Q: The target is a transposase sequence from Pseudomonadota: MTKQRRTFSAEFKREAVGLVLDQDYSHIEASRSLGVGESALRRWVDQVQQERTGVTPQSKALTPEQQKIQELEARIARLEREKG

The starting binder is a nanobody: QVQLQESGGGLVQAGGSLRLSCAASGGTSGLTVMAWFRQAPGKAREFAAGIFLAIEFPDYEDSVKGRFTISRDNAKNTMYLQMNSLKPEDTAVYYCAAAEARSSFDVVDSSGYDYWGKGTQVTVSS

Modelled complex:
Amino acid sequence: MTKQRRTFSAEFKREAVGLVLDQDYSHIEASRSLGVGESALRRWVDQVQQERTGVTPQSKALTPEQQKIQELEARIARLEREKG
Amino acid sequence: QVQLQESGGGLVQAGGSLRLSCAASGGTSGLTVMAWFRQAPGKAREFAAGIFLAIEFPDYEDSVKGRFTISRDNAKNTMYLQMNSLKPEDTAVYYCAAAEARSSFDVVDSSGYDYWGKGTQVTVSS
Repeated sequence: MTKQRRTFSAEFKREAVGLVLDQDYSHIEASRSLGVGESALRRWVDQVQQERTGVTPQSKALTPEQQKIQELEARIARLEREKG
Repeated sequence: QVQLQESGGGLVQAGGSLRLSCAASGGTSGLTVMAWFRQAPGKAREFAAGIFLAIEFPDYEDSVKGRFTISRDNAKNTMYLQMNSLKPEDTAVYYCAAAEARSSFDVVDSSGYDYWGKGTQVTVSS
């Protein structure tokens, strides 16, 4: 046993994500019902969503907030080029 | 306000079975996890089995996997622990515990549980 025993099984993560994606729980509701951090749950949800859409998680090894910032920055760059 | 009452303990021969019950009463709608902890003579209280109520997902300490089954009757607010193939080392006081919703929770950590029963003795003779 290690201090990082907080490794969750794939089955647990799948059930947790299912609350959000399949049963209409908010991230907060699911995280509090399971006692997992909202950030961890959001990462698991984003991972499953990216896998369902074909985006590899390795190219997106950022936190959910960092991923959103990166996405918004890329969108801003595209819009700035279009305005020219 | 949550009260937990264990029952079903007793004396049984090795290889036998017992079924423990934990009836929860009071403001139980906020509970998210229920669990069984056990304390053998001269030892610390340790996690045996738990269940995450929203997904009915069980978790077991390694030494009881395959022999113990945790389950729940939502209509009666009662959790059960079916203990099969009992061994003398299963002898302990078994405590029911429950926790309310929170942002971080370790199911095996007794300090994270808000409510505790008084315990029920299980004795397994050889």

Where do they meet?

A: On a largely helical patch of the target that includes F12, L19 and L34, with neighboring loops carrying R6, S9 and G35 to G37. The nanobody brings T32 from CDR1, F52, I55 and F57 from CDR2, and A101, R102, S103 and F105 from CDR3. Numbering is sequential along each chain, not by an antibody scheme. All structures and binding outcomes here are computed predictions, not measurements. Each step makes one replacement in the template, the best design so far.

Q: Does R to S at position 102 in CDR3 make predicted binding tighter or looser?

A: Looser. R102 forms a backbone-to-backbone hydrogen bond with the target's R32. Serine could in principle do the same, yet the variant has no reliable placement on the target.

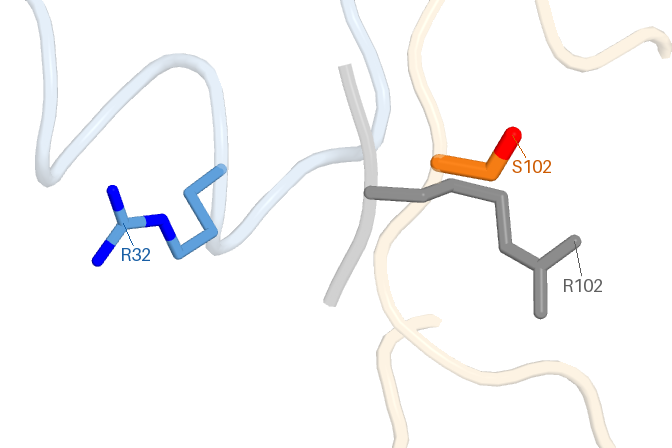
R to S at position 102 near target R32, with the old side chain gray, the new one orange and target residues blue. Dashes in these pictures mark polar contacts in a single prediction; only those that persist from model to model count as bonds in the text.

Q: Is the variant with A to W at position 101 a worse binder than the template?

A: Yes, it is predicted to be worse. The small alanine in CDR3 rests against target R32, whereas tryptophan gives no trustworthy complex. Its rigid double ring may not fit there.

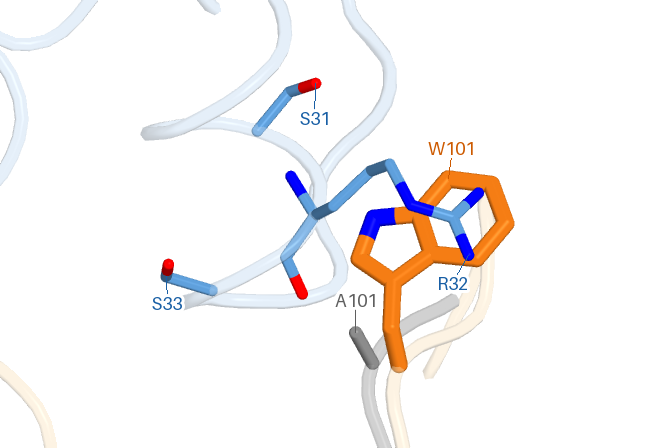
A to W at position 101, laid onto the earlier design's pose, with target S31, R32 and S33.

Q: Does A to K at position 101 give better affinity?

A: Yes, far better predicted affinity. Lysine keeps the contact with target R32 and extends to S33, while the binder's T32 switches from packing against S33 to hydrogen bonding with its backbone. A slender, flexible chain seems to fit where tryptophan does not. K101 joins the template.

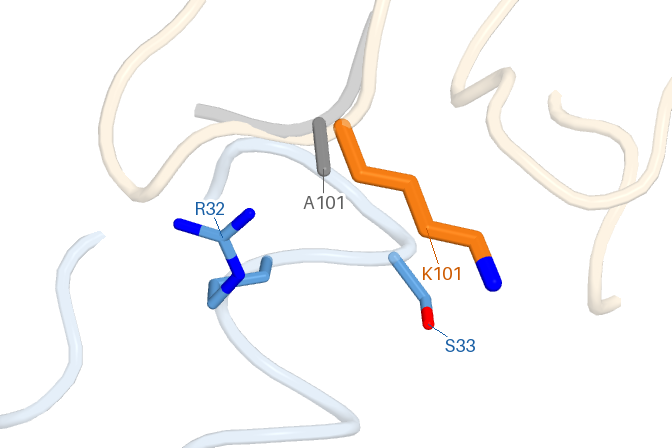
A to K at position 101, with target R32 and S33.

Q: Does I to L at position 55 tighten or loosen the modelled complex?

A: It loosens it greatly. I55 in CDR2 nestles among target F12, E15, L19 and L34, and with leucine the pose becomes uncertain. The two are equally large but branch differently, so shape probably matters in this mostly nonpolar patch.

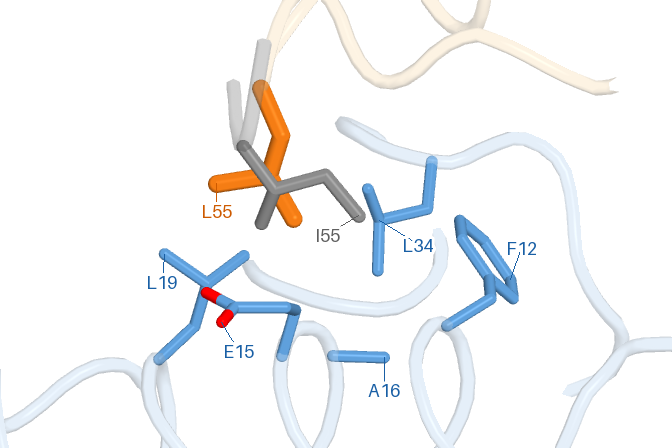
I to L at position 55, with target F12, E15, A16, L19 and L34.

Q: Is binding enhanced by F to H at position 105?

A: No, predicted binding is sharply diminished. F105 in CDR3 lies against target G35 and shares a backbone hydrogen bond with it. Histidine yields no dependable pose, perhaps because a smaller, more polar ring covers the exposed glycine backbone poorly.

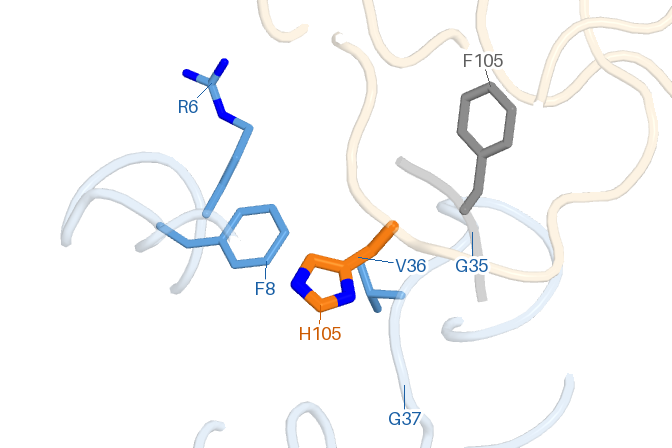
F to H at position 105, with target R6, F8, G35, V36 and G37.

Q: With F to S at position 57, does the nanobody bind more tightly or more loosely?

A: Much more loosely, by prediction. This CDR2 ring covers target E11, F12 and E15. With serine no convincing complex emerges, which suggests that the broad aromatic surface is needed.

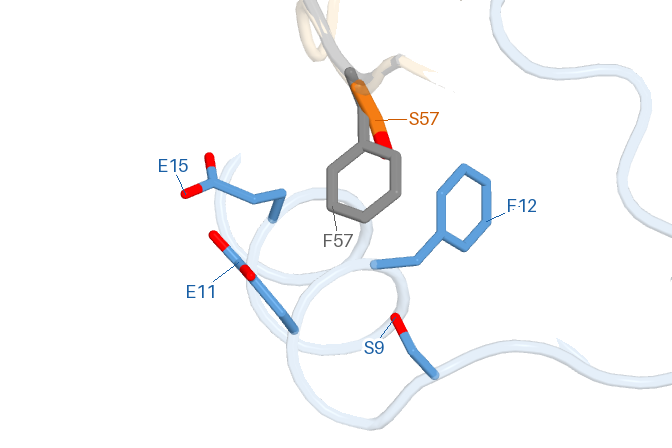
F to S at position 57, laid onto the earlier design's pose, with target S9, E11, F12 and E15.

Q: Is S to A at position 103 worse for binding?

A: No, the two are predicted to be comparable. The backbone of S103 in CDR3 hydrogen bonds to that of target G37, while alanine only grazes S31, R32 and G35 to G37. Neither that bond nor the hydroxyl appears essential. The template keeps serine.

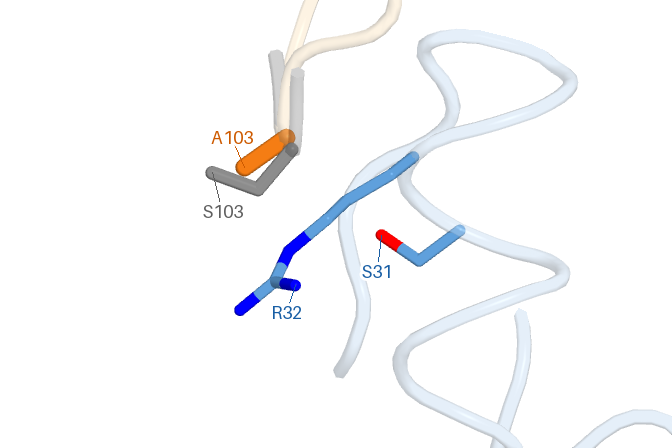
S to A at position 103, with target S31 and R32.

Q: Does F to W at position 105 improve affinity?

A: No, computed affinity is far poorer. Tryptophan loses the backbone bond to target G35 and only brushes G35 and V36. The binder's T32 and K101 also lose their hold on target S33, so the larger ring may displace the surrounding loops.

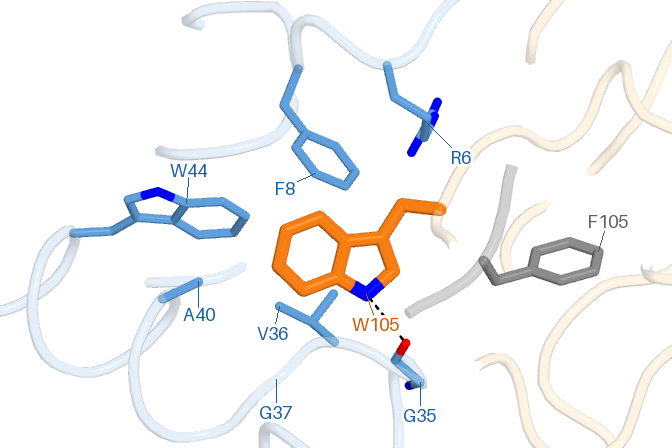
F to W at position 105, the old binder laid onto the new pose, with target R6, F8, G35, V36, G37, A40 and W44.

Q: In the model, does F to Y at position 52 tighten or loosen the complex?

A: It tightens it. Tyrosine preserves this CDR2 ring's packing against target F12 and L34 and adds a hydrogen bond to R6. The hydroxyl apparently finds a polar partner at the edge of the nonpolar patch. Y52 is carried forward with K101.

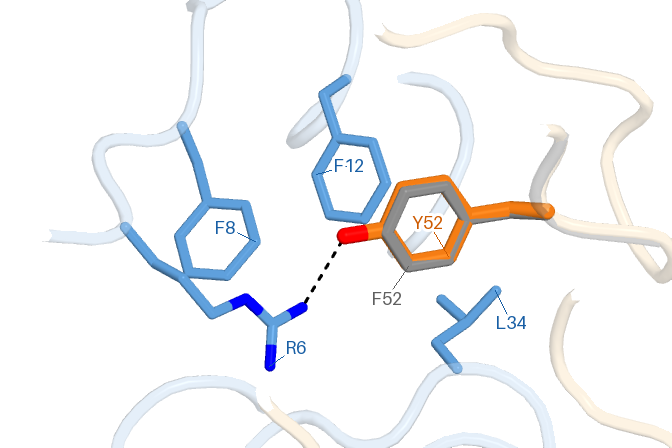
F to Y at position 52, with target R6, F8, F12 and L34.

Q: Does F to Y at position 57 enhance binding?

A: No, predicted binding is essentially unaltered. The ring still sits on target E11 and F12, and gains a hydrogen bond to S9. That bond may merely substitute for one with water. F57 stays.

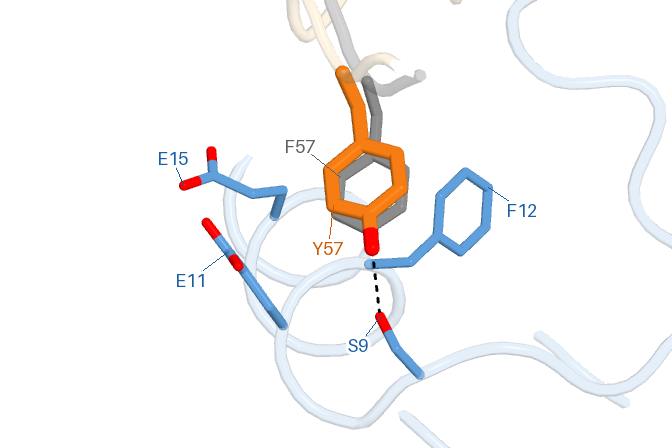
F to Y at position 57, with target S9, E11, F12 and E15.

Q: With K101 and Y52 in place, does R to S at position 102 make binding tighter or looser?

A: Far looser in the prediction. This time serine keeps the backbone bond to target R32, so the contacts do not explain the loss.

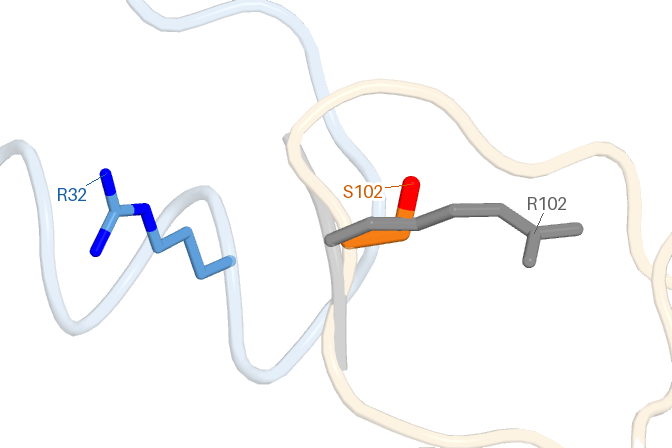
R to S at position 102, with target R32.

Q: Is the variant with V to P at position 107 a worse binder?

A: No, it is predicted to be better. Valine and proline both make only glancing contact with target R6. Proline restricts the backbone and may hold CDR3 in a suitable shape, though that is an inference. P107 enters the template.

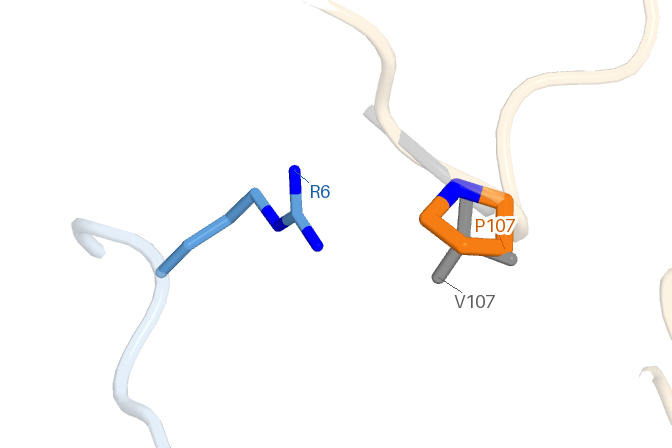
V to P at position 107, with target R6.

Q: Does R to N at position 102 give better affinity?

A: No, much poorer predicted affinity. Asparagine also retains the backbone bond to target R32. Like serine, it lacks arginine's length and charge, which may support the loop in a way these contacts do not reveal.

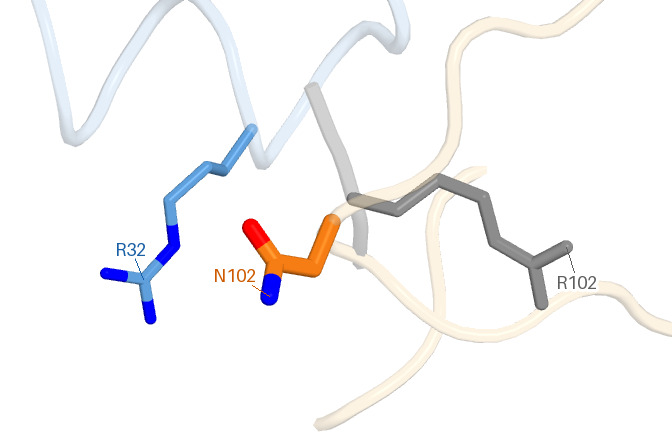
R to N at position 102, with target R32.

Q: Does S to F at position 103 tighten or loosen the complex?

A: Neither; the modelled complex is about as tight. In this template serine only skims the target, while phenylalanine packs against its I28, S31 and R32. The position seems to have room to spare, but filling it brings no clear gain. S103 remains.

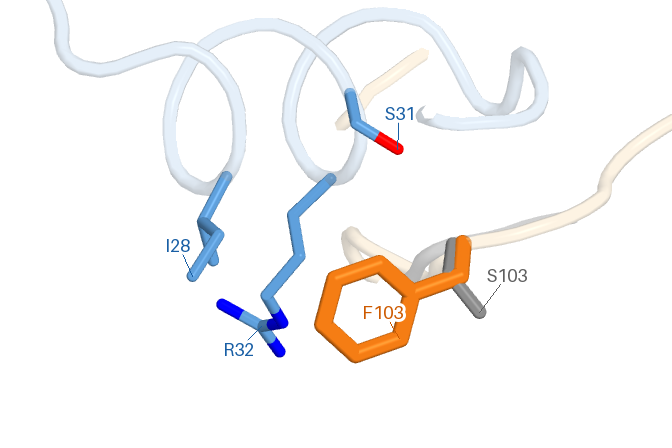
S to F at position 103, with target I28, S31 and R32.

Q: Is binding enhanced by S to Y at position 104?

A: No, it is expected to be much the same. This CDR3 serine hardly reaches target G35, whereas tyrosine forms a backbone bond with G35 and leans on G37. More contact need not mean stronger binding, and the template keeps S104.

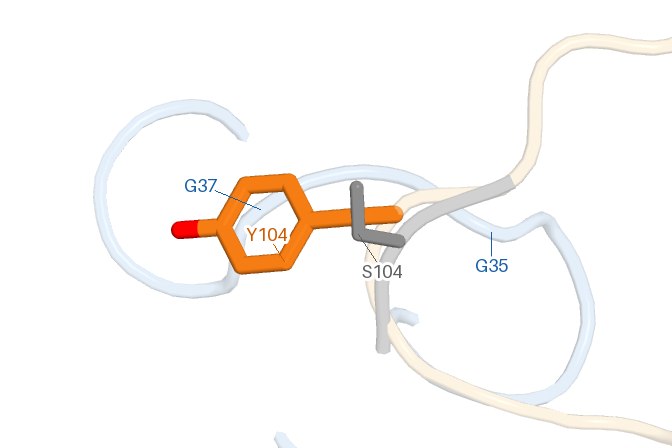
S to Y at position 104, with target G35 and G37.

Q: Does T to V at position 32 in CDR1 make the nanobody bind more tightly or more loosely?

A: Far more loosely, in the model. Valine has nearly threonine's shape and packs against target S33 and L34, but it cannot hydrogen bond to the S33 backbone. That points to the hydroxyl as the valuable part.

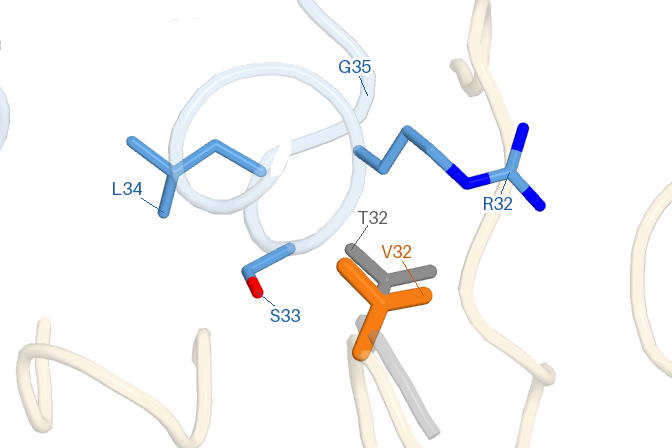
T to V at binder position 32, with target R32, S33, L34 and G35.

Q: Now that P107 is present, is F to Y at position 57 worse for binding?

A: No, the predictions are again comparable. Tyrosine keeps the packing on target E11 and F12 and adds the bond to S9. The ring seems to be what counts, and F57 is retained.

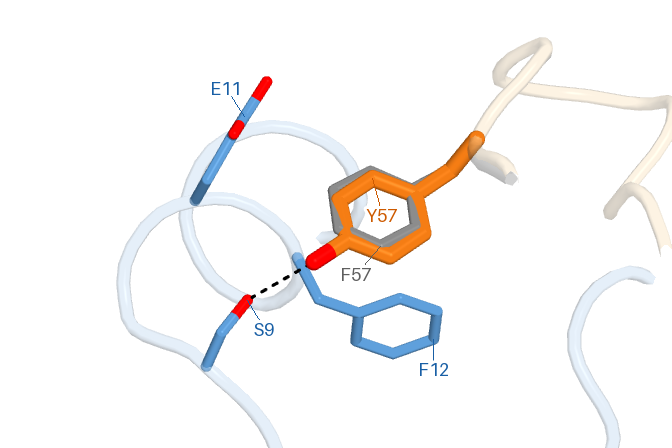
F to Y at position 57, the old binder laid onto the new pose, with target S9, E11 and F12.

Q: Does I to T at position 55 improve affinity?

A: No, predicted affinity is far poorer. Isoleucine's packing on target F12, E15, L19 and L34 gives way to an unreliable pose. Threonine branches like isoleucine but is shorter and polar. Taken with leucine, this suggests that both shape and nonpolar bulk matter.

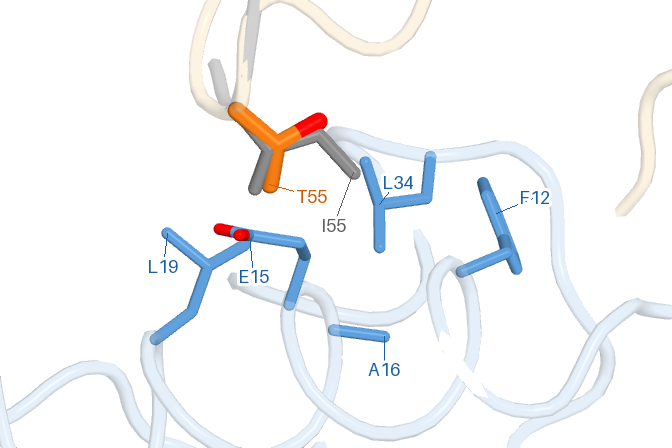
I to T at position 55, laid onto the earlier design's pose, with target F12, E15, A16, L19 and L34.

Q: Does Y to S at position 52 tighten or loosen the modelled complex?

A: It loosens it considerably, leaving no credible pose. Serine keeps a hydroxyl, but lacks the ring that covers target F12 and L34 and presumably carries that hydroxyl out to R6.

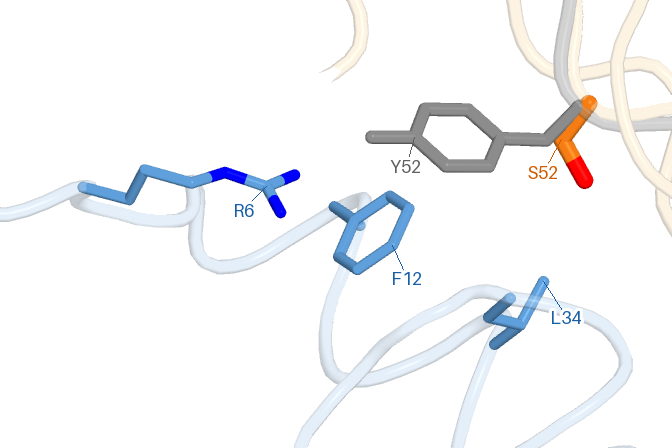
Y to S at position 52, laid onto the earlier design's pose, with target R6, F12 and L34.

Q: Which design is best overall?

A: The one combining Y52, K101 and P107. It has a confidently modelled interface and is predicted to bind far better than the start. Its sequence is: QVQLQESGGGLVQAGGSLRLSCAASGGTSGLTVMAWFRQAPGKAREFAAGIYLAIEFPDYEDSVKGRFTISRDNAKNTMYLQMNSLKPEDTAVYYCAAAEKRSSFDPVDSSGYDYWGKGTQVTVSS

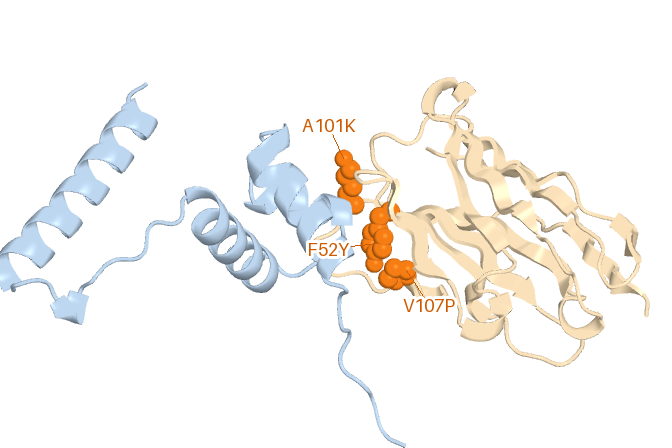
The whole final complex, with the target pale blue, the binder pale orange and side chains that differ from the start as orange spheres.

Q: What does this target want from a binder?

A: The predictions favor close nonpolar coverage of the target's F12, L19 and L34 by CDR2. That means isoleucine at binder position 55, phenylalanine or tyrosine at 57, and tyrosine at 52, where the hydroxyl also reaches target R6.

Along the target's R32 to G35 stretch, they favor threonine at binder position 32 for its bond to the S33 backbone, flexible lysine at 101, arginine at 102 and phenylalanine at 105. In the final model, the backbones of K101 and R102 bond to target R32, and that of F105 to R6 and G35. Proline is preferred at 107, possibly for loop shape, while 103 and 104 tolerate small or aromatic side chains.

The predictions argue against serine at 52 or 57, leucine or threonine at 55, valine at 32, tryptophan at 101 or 105, histidine at 105, and short polar residues at 102.